# An antibody Fv against antibiotic biosynthesis monooxygenase

The target is antibiotic biosynthesis monooxygenase from the Terrabacteria group.

Target sequence: MVIEIAVITIVPGQEKDFEVAFEKARAYLAASPGCLSYQLTRCIEHPTRYVLRNEWATLADHTEVFRGSDAYQAYRDLVYPYYGAPPDVLHYHDVG

Starting Fv, numbered sequentially along each chain: VH: EVQLVESGGGLVQPGGSLRLSCAASGLTLSKYYMRWVRQAPGKGLEWVSLIIKDGKTFYADSVKGRFIISRHNSKNILYLQMNSLRAEDTAVYFCARDGKRGYLDVWGQGTAVTVSA VL: DIQLTQSPSFLSASVGDRVTITCRASQGIIYDLAWYQQKPGRAPKLLIYAADKLQSGVPSRFSGSGSGTVFTLTISSLQPEDFATYYCQQYYGLRITFGQGTKLEIK

In silico complex, binder last:
């Protein structure tokens, strides 16, 4: 099990539209092989900053299977227009 | 079979305006993300503008507020309206098709814009 | 924006040589990197996408590798038609950027 942390910065003023777009986009995560969970959070201190925390069965389930799929392209088309900066995406092991 | 042909470049004075056109054949522009990319003489490639499938537009900071990307779906033509032109806007301007993921698989031959007094 | 730095900026080589060009990104971009070839007076031509996938119609002597922040373009046996300028380009977000280019000249 691998944890994906995506730090996302949204164009100021587009936060609600992004959240609405993500409601549609989450279906592509939920349906992806190896996606165990997903959670979108909004930073209290910096309201344009979000963290998407996803759990994947393997790293390849995210980086190869999901990112190489038509579902990913549909996901990207829905949410990337709202990004004010490139997302910062890293993967982590649970250390207990 | 897929072609992009730019036109409308030329010589213009600083502060002037110019509209570039990109005629597409063998593809429907509204199905793709479309971009303008420019290249100043002796320099590298610089992204200028993007229009996505639903018509939302994006700009490099150096041109934001001065340039307007648009398209005419029935004519299948992409436009770049360039206002308040500066010497540093002197370049060859390319239109390009953004494939599925953001790499540019089809390019036009470019149209030259020179901004000088 | 994500900065891409190519090395070397200039390379002189002979026909038949193996050459490599490096592209370094200012942040991780997984494998969202493309390589282009451009000859004087011509539009760029896509060579490689997704770091290592060869575009249709591109000779197999071209190959790409890398992930994260460091990427390479390799020409295994340089041909006369390969003397050109080469650019890397990231497409990790919608605001794409290009490397400064590597000019490859005949020795």
């Amino acid at each position: 099990m691998v944890i994906e942390i995506a730090v996302i910065t949204i164009v100021p003023g587009q936060e609600k539209d992004f959240e609405v777009a993500f409601e549609k986009a989450r279906a592509y995560l939920a349906a992806s092989p190896g996606c165990l969970s997903y959670q979108l959070t909004r930073c209290i201190e910096h309201p344009t900053r979000y963290v998407l925390r996803n759990e994947w069965a393997t790293l390849a389930d995210h980086t190869e299977v999901f990112r190489g799929s038509d579902a990913y392209q549909a996901y990207r088309d829905l949410v990337y227009p709202y990004y004010g900066a490139p997302p910062d995406v890293l993967h982590y092991h649970d250390v207990g | 079979e897929v072609q992009l042909v730019e036109s409308g470049g030329g010589l213009v004075q600083p502060g002037g305006s110019l509209r570039l056109s990109c005629a597409a054949s063998g593809l429907t522009l509204s199905k793709y993300y479309m971009r303008w990319v420019r290249q100043a003489p002796g320099k590298g490639l610089e992204w200028v503008s993007l229009i996505i499938k639903d018509g939302k537009t994006f700009y490099a900071d150096s041109v934001k507020g001065r340039f307007i990307i648009s398209r005419h779906n029935s004519k299948n033509i992409l436009y770049l309206q360039m206002n308040s032109l500066r010497a540093e806007d002197t370049a060859v301007y390319f239109c390009a098709r953004d494939g599925k993921r953001g790499y540019l698989d089809v390019w036009g031959q470019g149209t030259a814009v020179t901004v000088s007094a | 924006d994500i900065q891409l730095t190519q090395s070397p900026s200039f390379l002189s080589a002979s026909v038949g040589d193996r050459v490599t060009i490096t592209c370094r990104a200012s942040q991780g971009i997984i494998y969202d990197l493309a390589w282009y070839q451009q000859k004087p007076g011509r539009a760029p031509k896509l060579l490689i996408y997704a770091a290592d996938k060869l575009q249709s119609g591109v000779p197999s002597r071209f190959s790409g590798s890398g992930s994260g922040t460091v990427f390479t373009l390799t020409i295994s046996s340089l041909q006369p038609e390969d003397f050109a300028t080469y650019y890397c380009q990231q497409y990790y977000g919608l605001r794409i950027t290009f490397g400064q280019g590597t000019k490859l000249e005949i020795k």

All structures and binding effects described here are inferred by computation, not observed in experiments.

## The light-chain loops and CDR-H2

What does VL L94N, an amide for a leucine in CDR-L3, do to the starting design? It brings a large predicted loss. VL Leu94 rests against the target's Tyr80, and with asparagine the Fv cannot be placed with confidence. The two side chains are similar in size, so the likely problem is polarity where an aromatic ring favors a nonpolar partner.

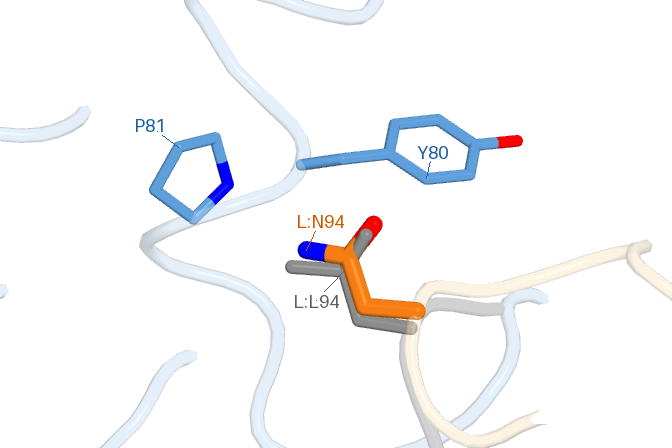
VL L94N, with the old side chain in gray, the new one in orange, and the target's Tyr80 and Pro81 in blue. Throughout, dashed lines are the polar contacts of just the one model drawn; the text counts only contacts that most of the models share.

How does CDR-H2 respond to VH I52L+F58W? The modelled interface deteriorates sharply. In the parent, VH Ile52 and Phe58 both lie against the target's Pro81, while the variant has no reliable binding geometry. Both replacements are hydrophobic, which suggests that shape matters around this proline, though neither mutation can be blamed alone.

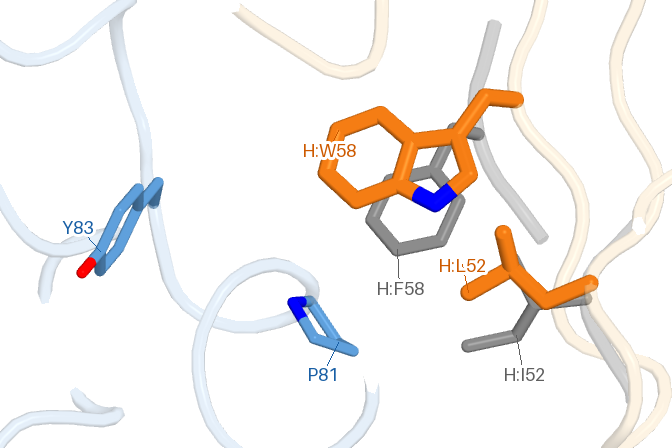
VH I52L+F58W beside the target's Pro81 and Tyr83.

What about VH K53Y, in the same loop? This variant is predicted to bind far worse. VH Lys53 forms a salt bridge with Asp77 on a target helix, and no convincing complex emerges with tyrosine. A neutral ring probably cannot stand in for a flexible, positively charged side chain.

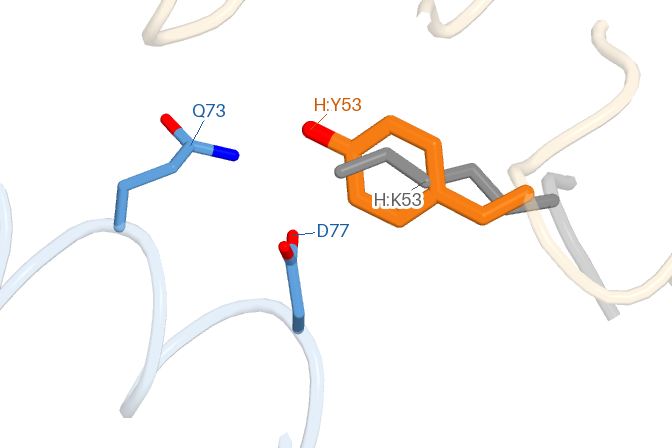
VH K53Y near the target's Gln73 and Asp77.

In CDR-L1, what happens when VL Y31F removes a single hydroxyl? The modelled interaction gets weaker. VL Tyr31 both touches the target's Thr63 and hydrogen-bonds to its backbone, whereas phenylalanine keeps only the packing. The backbone hydrogen bond from VL Tyr92 to the target's Arg76 also disappears. A wholly nonpolar ring may be a poor match for this polar patch.

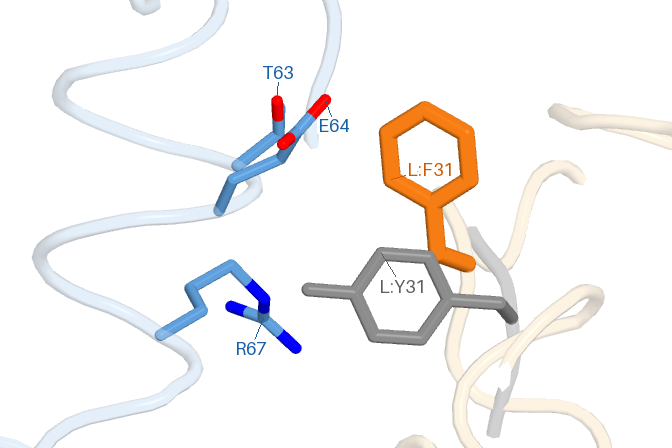
VL Y31F with the target's Thr63, Glu64 and Arg67.

Back in CDR-L3, how does VL L94S fare? It is computed to be strongly unfavorable. The leucine's contact with the target's Tyr80 gives way to an uncertain placement of the whole Fv. Serine is smaller than asparagine but also polar, supporting the inference that this site needs hydrocarbon surface.

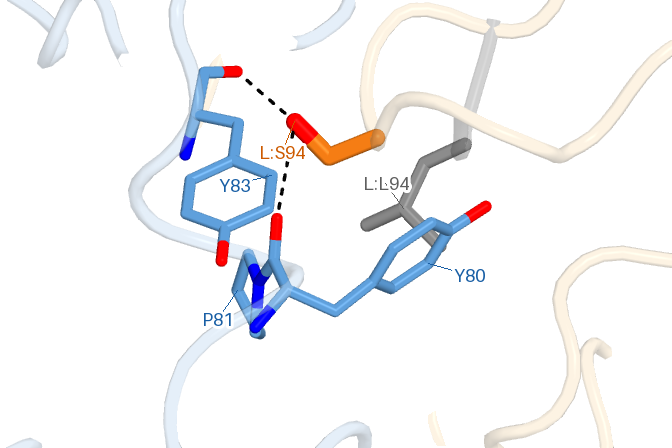
VL L94S beside the target's Tyr80, Pro81 and Tyr83.

What follows from VH K56T, which puts a short, neutral side chain in CDR-H2? The result is a large predicted loss, with no dependable model of the complex. VH Lys56 only grazes the target's Pro81 and Tyr82, so its contacts do not explain the outcome.

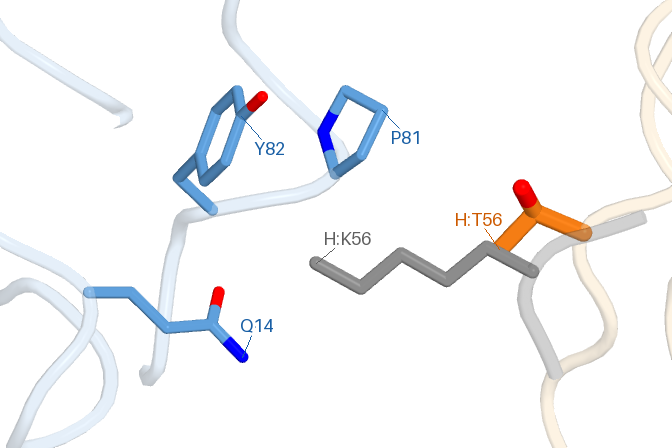
VH K56T with the target's Gln14, Pro81 and Tyr82.

## Across CDR-L1 and CDR-L3

How does the interface take an acid in CDR-L3, through VL Y92D? The variant is predicted to bind worse. VL Tyr92 lies over the target's Pro87 and Val89 and makes a backbone hydrogen bond to its Arg76, while aspartate merely brushes the surface. VL Ile30 also shifts from the target's Arg67 to its His91, and VL Tyr31 loses its hydrogen bond. A short, charged side chain seems ill suited to covering proline and valine.

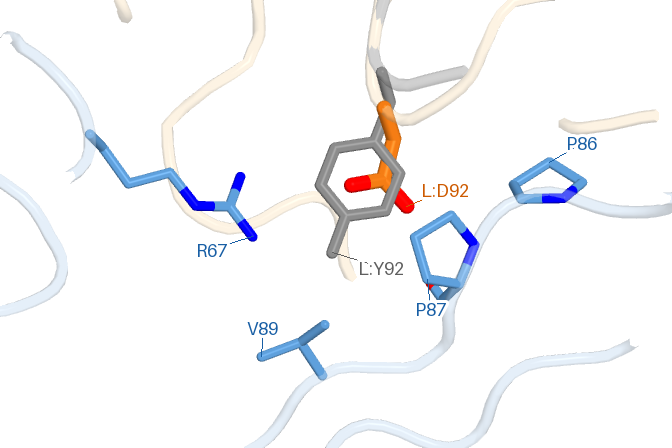
VL Y92D among the target's Arg67, Pro86, Pro87 and Val89.

What if CDR-L1 receives two glycines, as VL I30G+D32G? The modelled interface deteriorates badly. In the parent, both residues engage the target's Arg67, VL Ile30 by packing and VL Asp32 by a salt bridge. Without these side chains, the Fv finds no well-defined position. Glycine may also loosen the loop, and this trial cannot separate the two mutations.

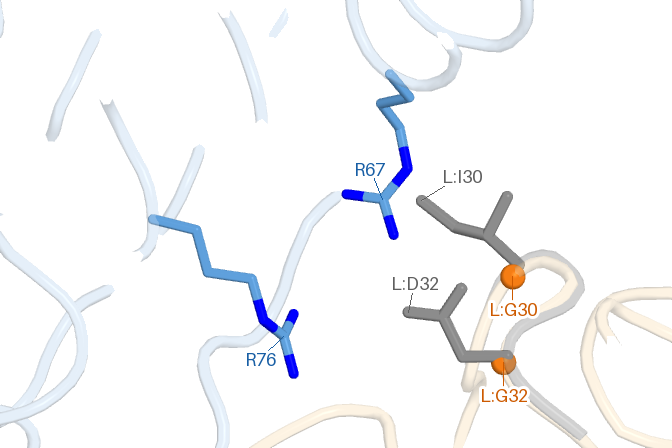
VL I30G+D32G, overlaid on the parent's pose, with the target's Arg67 and Arg76.

Where does VL Y31T+Y92R, replacing a tyrosine in each loop, leave the design? Predicted binding is about unchanged, and the parent stays. VL Thr31 scarcely reaches the target's Thr63. VL Arg92 hydrogen-bonds to the target's Tyr80 and lies along its Pro86 and Pro87, but comes close to the like charges of its Arg67 and Arg76. VL Gln27 also loses its hydrogen bond to the target's Pro87 backbone. Gains and costs plausibly cancel, though neither mutation need be neutral alone.

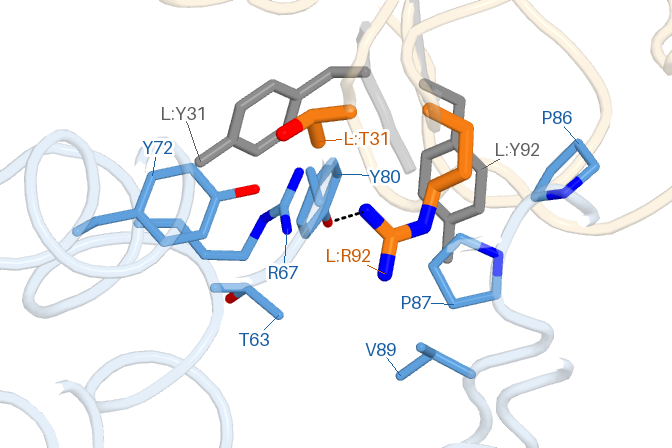
VL Y31T+Y92R with the target's Thr63, Arg67, Tyr80, Pro86 and Pro87.

And an arginine in CDR-L1, through VL I30R? The modelled interaction gets much weaker. VL Ile30 leans on the target's Arg67, and the variant yields no trustworthy arrangement. Repulsion between the arginines is a reasonable guess, along with the loss of compact, nonpolar packing.

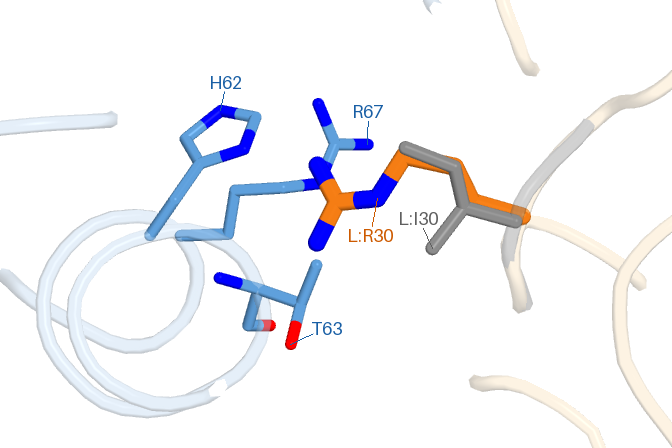
VL I30R, overlaid on the parent's pose, near the target's His62, Thr63 and Arg67.

What comes of changing neighbours in CDR-L3 with VL G93D+L94I? The pair is computed to be unfavorable. VL Gly93 has little contact, whereas aspartate reaches the target's Pro86, and VL Ile94 keeps the leucine's packing against the target's Tyr80. Next door, VL Tyr92 trades its backbone hydrogen bond to the target's Arg76 for a bond to the backbone of its Pro87. Replacing glycine might strain the loop, but either mutation could carry the cost.

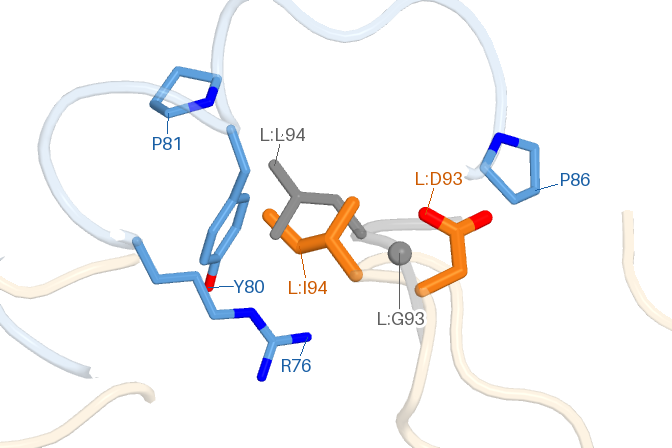
VL G93D+L94I with the target's Arg76, Tyr80, Pro81 and Pro86.

How does a histidine in CDR-L1, VL Y31H, compare with the parent? The modelled interface improves, and this variant becomes the parent. VL His31 stays against the target's Thr63 without the tyrosine's hydrogen bond. Elsewhere, VH Arg101 gains packing against the target's Arg67, and VL Tyr92 gains a hydrogen bond to the target's Pro87 backbone. Phenylalanine and histidine give up the same bond with opposite outcomes, so that bond appears dispensable. A smaller ring that remains polar may let the surrounding loops settle better.

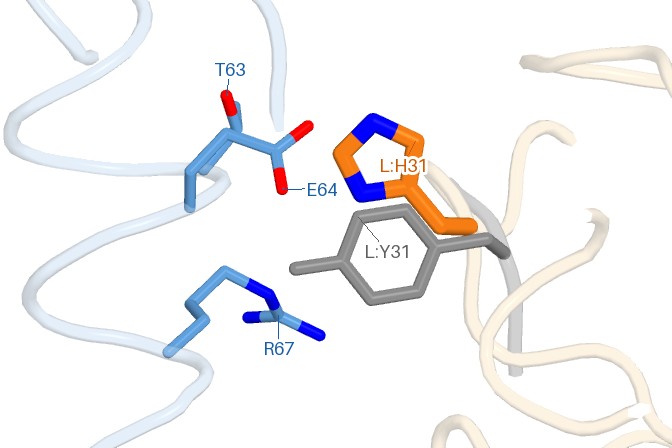
VL Y31H beside the target's Thr63, Glu64 and Arg67.

## CDR-H1 and CDR-L1 at the target's helices

What does the same substitution do in CDR-H1, as VH Y33H? Here it gives a large predicted loss. VH Tyr33 touches the target's Asp77 and hydrogen-bonds to it, and with histidine the modelled complex is no longer credible. The shorter ring probably cannot span the distance that the tyrosine hydroxyl does.

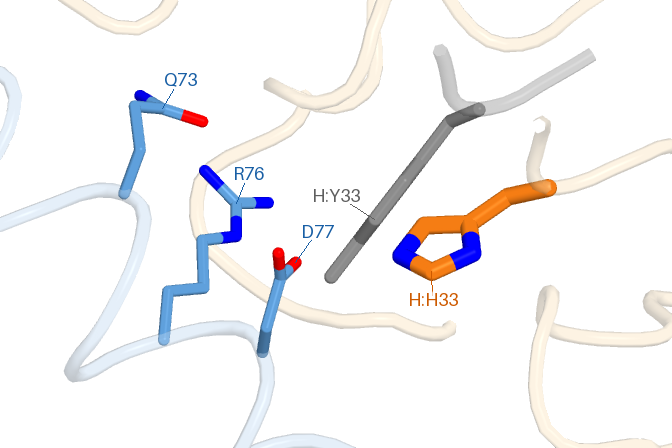
VH Y33H near the target's Gln73, Arg76 and Asp77.

What happens when VL D32Q exchanges an acid for an amide in CDR-L1? The design is predicted to bind far worse. VL Asp32 pairs with the target's Arg67 in a salt bridge, while the glutamine variant has no clear docking position. Glutamine can form hydrogen bonds but is longer and neutral, which points to a need for a well-placed negative charge.

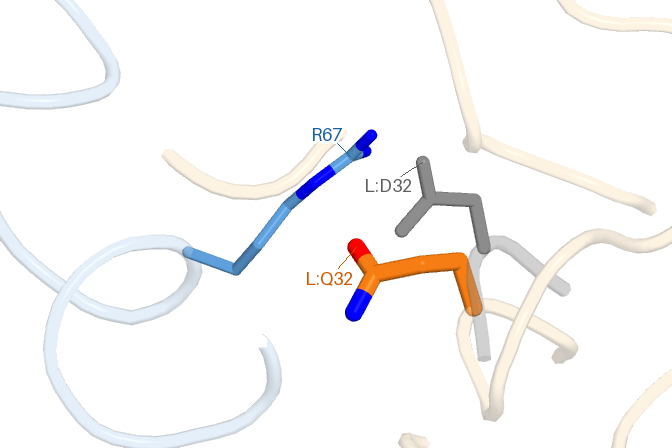
VL D32Q with the target's Arg67.

## CDR-H3 and the surrounding loops

What about changing CDR-H3 and CDR-L3 together, with VH R101N + VL R95F? This is a predicted gain, and both mutations join VL Y31H in the parent. VH Arg101 contacts the target's Arg67, Tyr72 and Gln73, but holds its positive charge near that of Arg67. Asparagine instead makes a backbone hydrogen bond to the target's Arg76. At VL position 95, neither residue has a steady target contact in this trial.

Meanwhile, VL Tyr92 loses its hydrogen bonds and VL Leu94 its contact with the target's Pro81, so the contacts alone hardly explain the gain. Removing positive charge opposite the target's arginines may outweigh those losses, although neither mutation can take the credit alone.

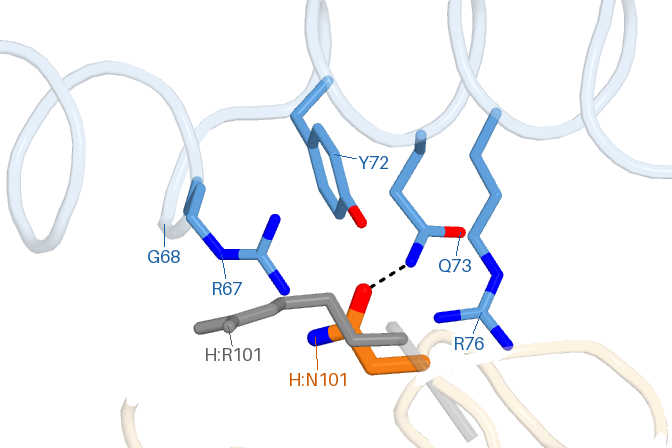
VH R101N among the target's Arg67, Gly68, Tyr72, Gln73 and Arg76.

How does VL I30G behave by itself in this parent? The modelled interaction becomes far weaker. Here VL Ile30 nestles against the target's Thr63, Arg67 and Val89, and glycine leaves the Fv's placement unresolved. With VL Asp32 still present, the isoleucine appears to matter in its own right, probably by filling the space between a target helix and strand.

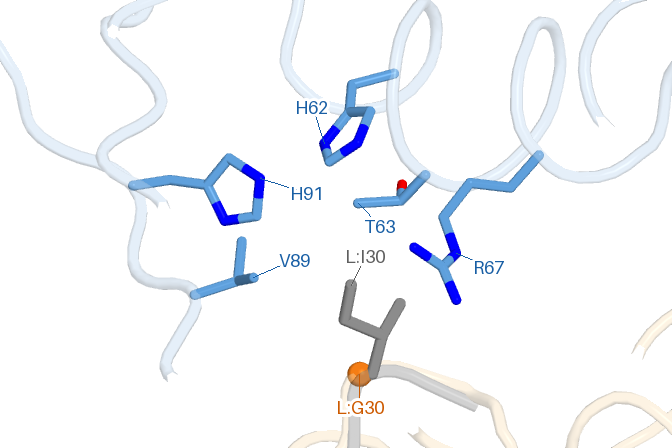
VL I30G with the target's His62, Thr63, Arg67, Val89 and His91.

What does VL Y92I, a branched hydrocarbon for a ring, do in CDR-L3? It is computed to be favorable and is carried into the parent. VL Ile92 covers the target's Pro87 and Val89, as tyrosine does. In addition, VL Ile30 reaches the target's His91, and VL Lys53 in CDR-L2 forms a salt bridge with the target's Glu64. Unlike aspartate, isoleucine reduces bulk while preserving nonpolar contact, which may let the light chain sit closer.

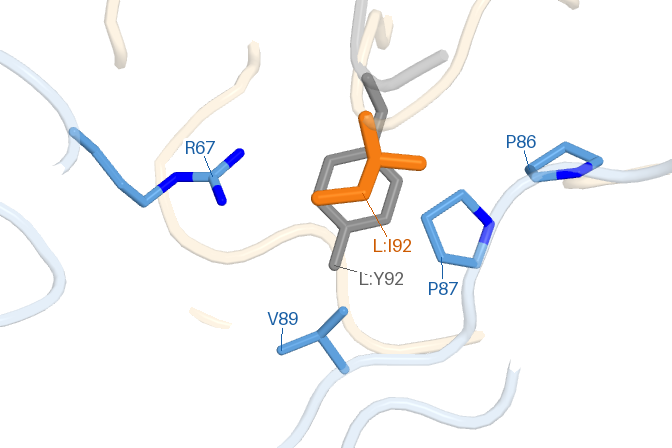
VL Y92I beside the target's Arg67, Pro86, Pro87 and Val89.

How does CDR-H1 respond to VH Y33D? The modelled interface deteriorates, and the parent is kept. The hydrogen bond from VH Tyr33 to the target's Asp77 is gone, aspartate makes no lasting contact, and the salt bridge from VL Lys53 to the target's Glu64 is lost too. As with histidine, short reach is a likely cause, and the two acids may also repel.

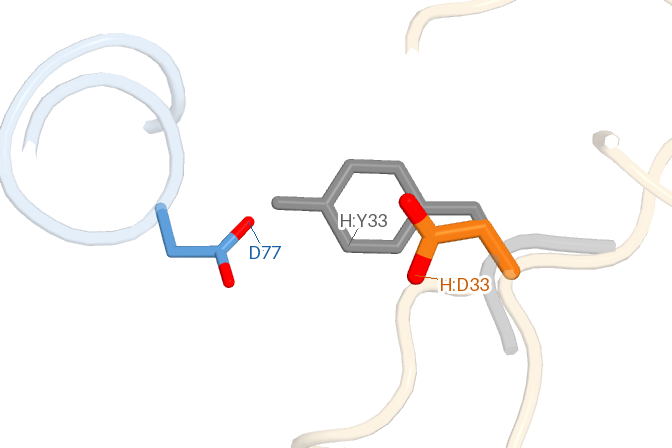
VH Y33D with the target's Asp77.

## The whole interface

The best design overall is the one from the VL Y92I trial, carrying VH R101N and VL Y31H+Y92I+R95F. It is predicted to bind far better than the starting Fv, and its interface is modelled with confidence.

Final sequence: VH: EVQLVESGGGLVQPGGSLRLSCAASGLTLSKYYMRWVRQAPGKGLEWVSLIIKDGKTFYADSVKGRFIISRHNSKNILYLQMNSLRAEDTAVYFCARDGKNGYLDVWGQGTAVTVSA VL: DIQLTQSPSFLSASVGDRVTITCRASQGIIHDLAWYQQKPGRAPKLLIYAADKLQSGVPSRFSGSGSGTVFTLTISSLQPEDFATYYCQQYIGLFITFGQGTKLEIK

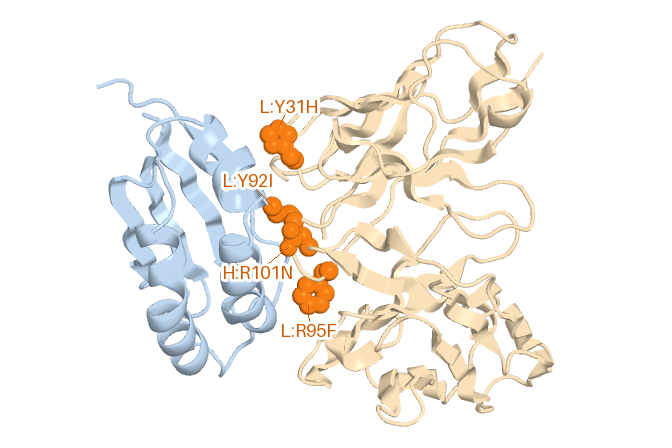
The final complex, with the target in pale blue, the Fv in pale orange, and side chains that differ from the start as orange spheres.

So what does this target want from a binder? Along its helices, the predictions favor complementary charge and sufficient reach. The target's Asp77 takes a positive charge from VH Lys53 and a long hydrogen-bond donor from VH Tyr33. Its Arg67 takes an acid, VL Asp32, and its Glu64 pairs with VL Lys53. Its Arg76 is met by the backbones of VH Asn101 and VL Tyr91.

Elsewhere the predictions favor closely fitted hydrophobic side chains: VL Leu94 on the target's Tyr80, VH Ile52 and Phe58 on its Pro81, VL Ile92 on its Pro87 and Val89, and VL Ile30 between its helix and strand. In the final model, VL Phe95 also lies against the target's Gly84 and Ala85. Beside the target's Thr63, the small polar ring of VL His31 does best among the residues tried.

The predictions argue against small polar residues at VL 94, an acid at VL 92, phenylalanine at VL 31, glycine or arginine at VL 30, and shorter side chains at VH 33. They also disfavor neutralizing VH Lys53 or VL Asp32, and suggest caution with positive charge near the target's Arg67 and Arg76. They favor keeping VH Lys56 as well, even though it hardly touches the target.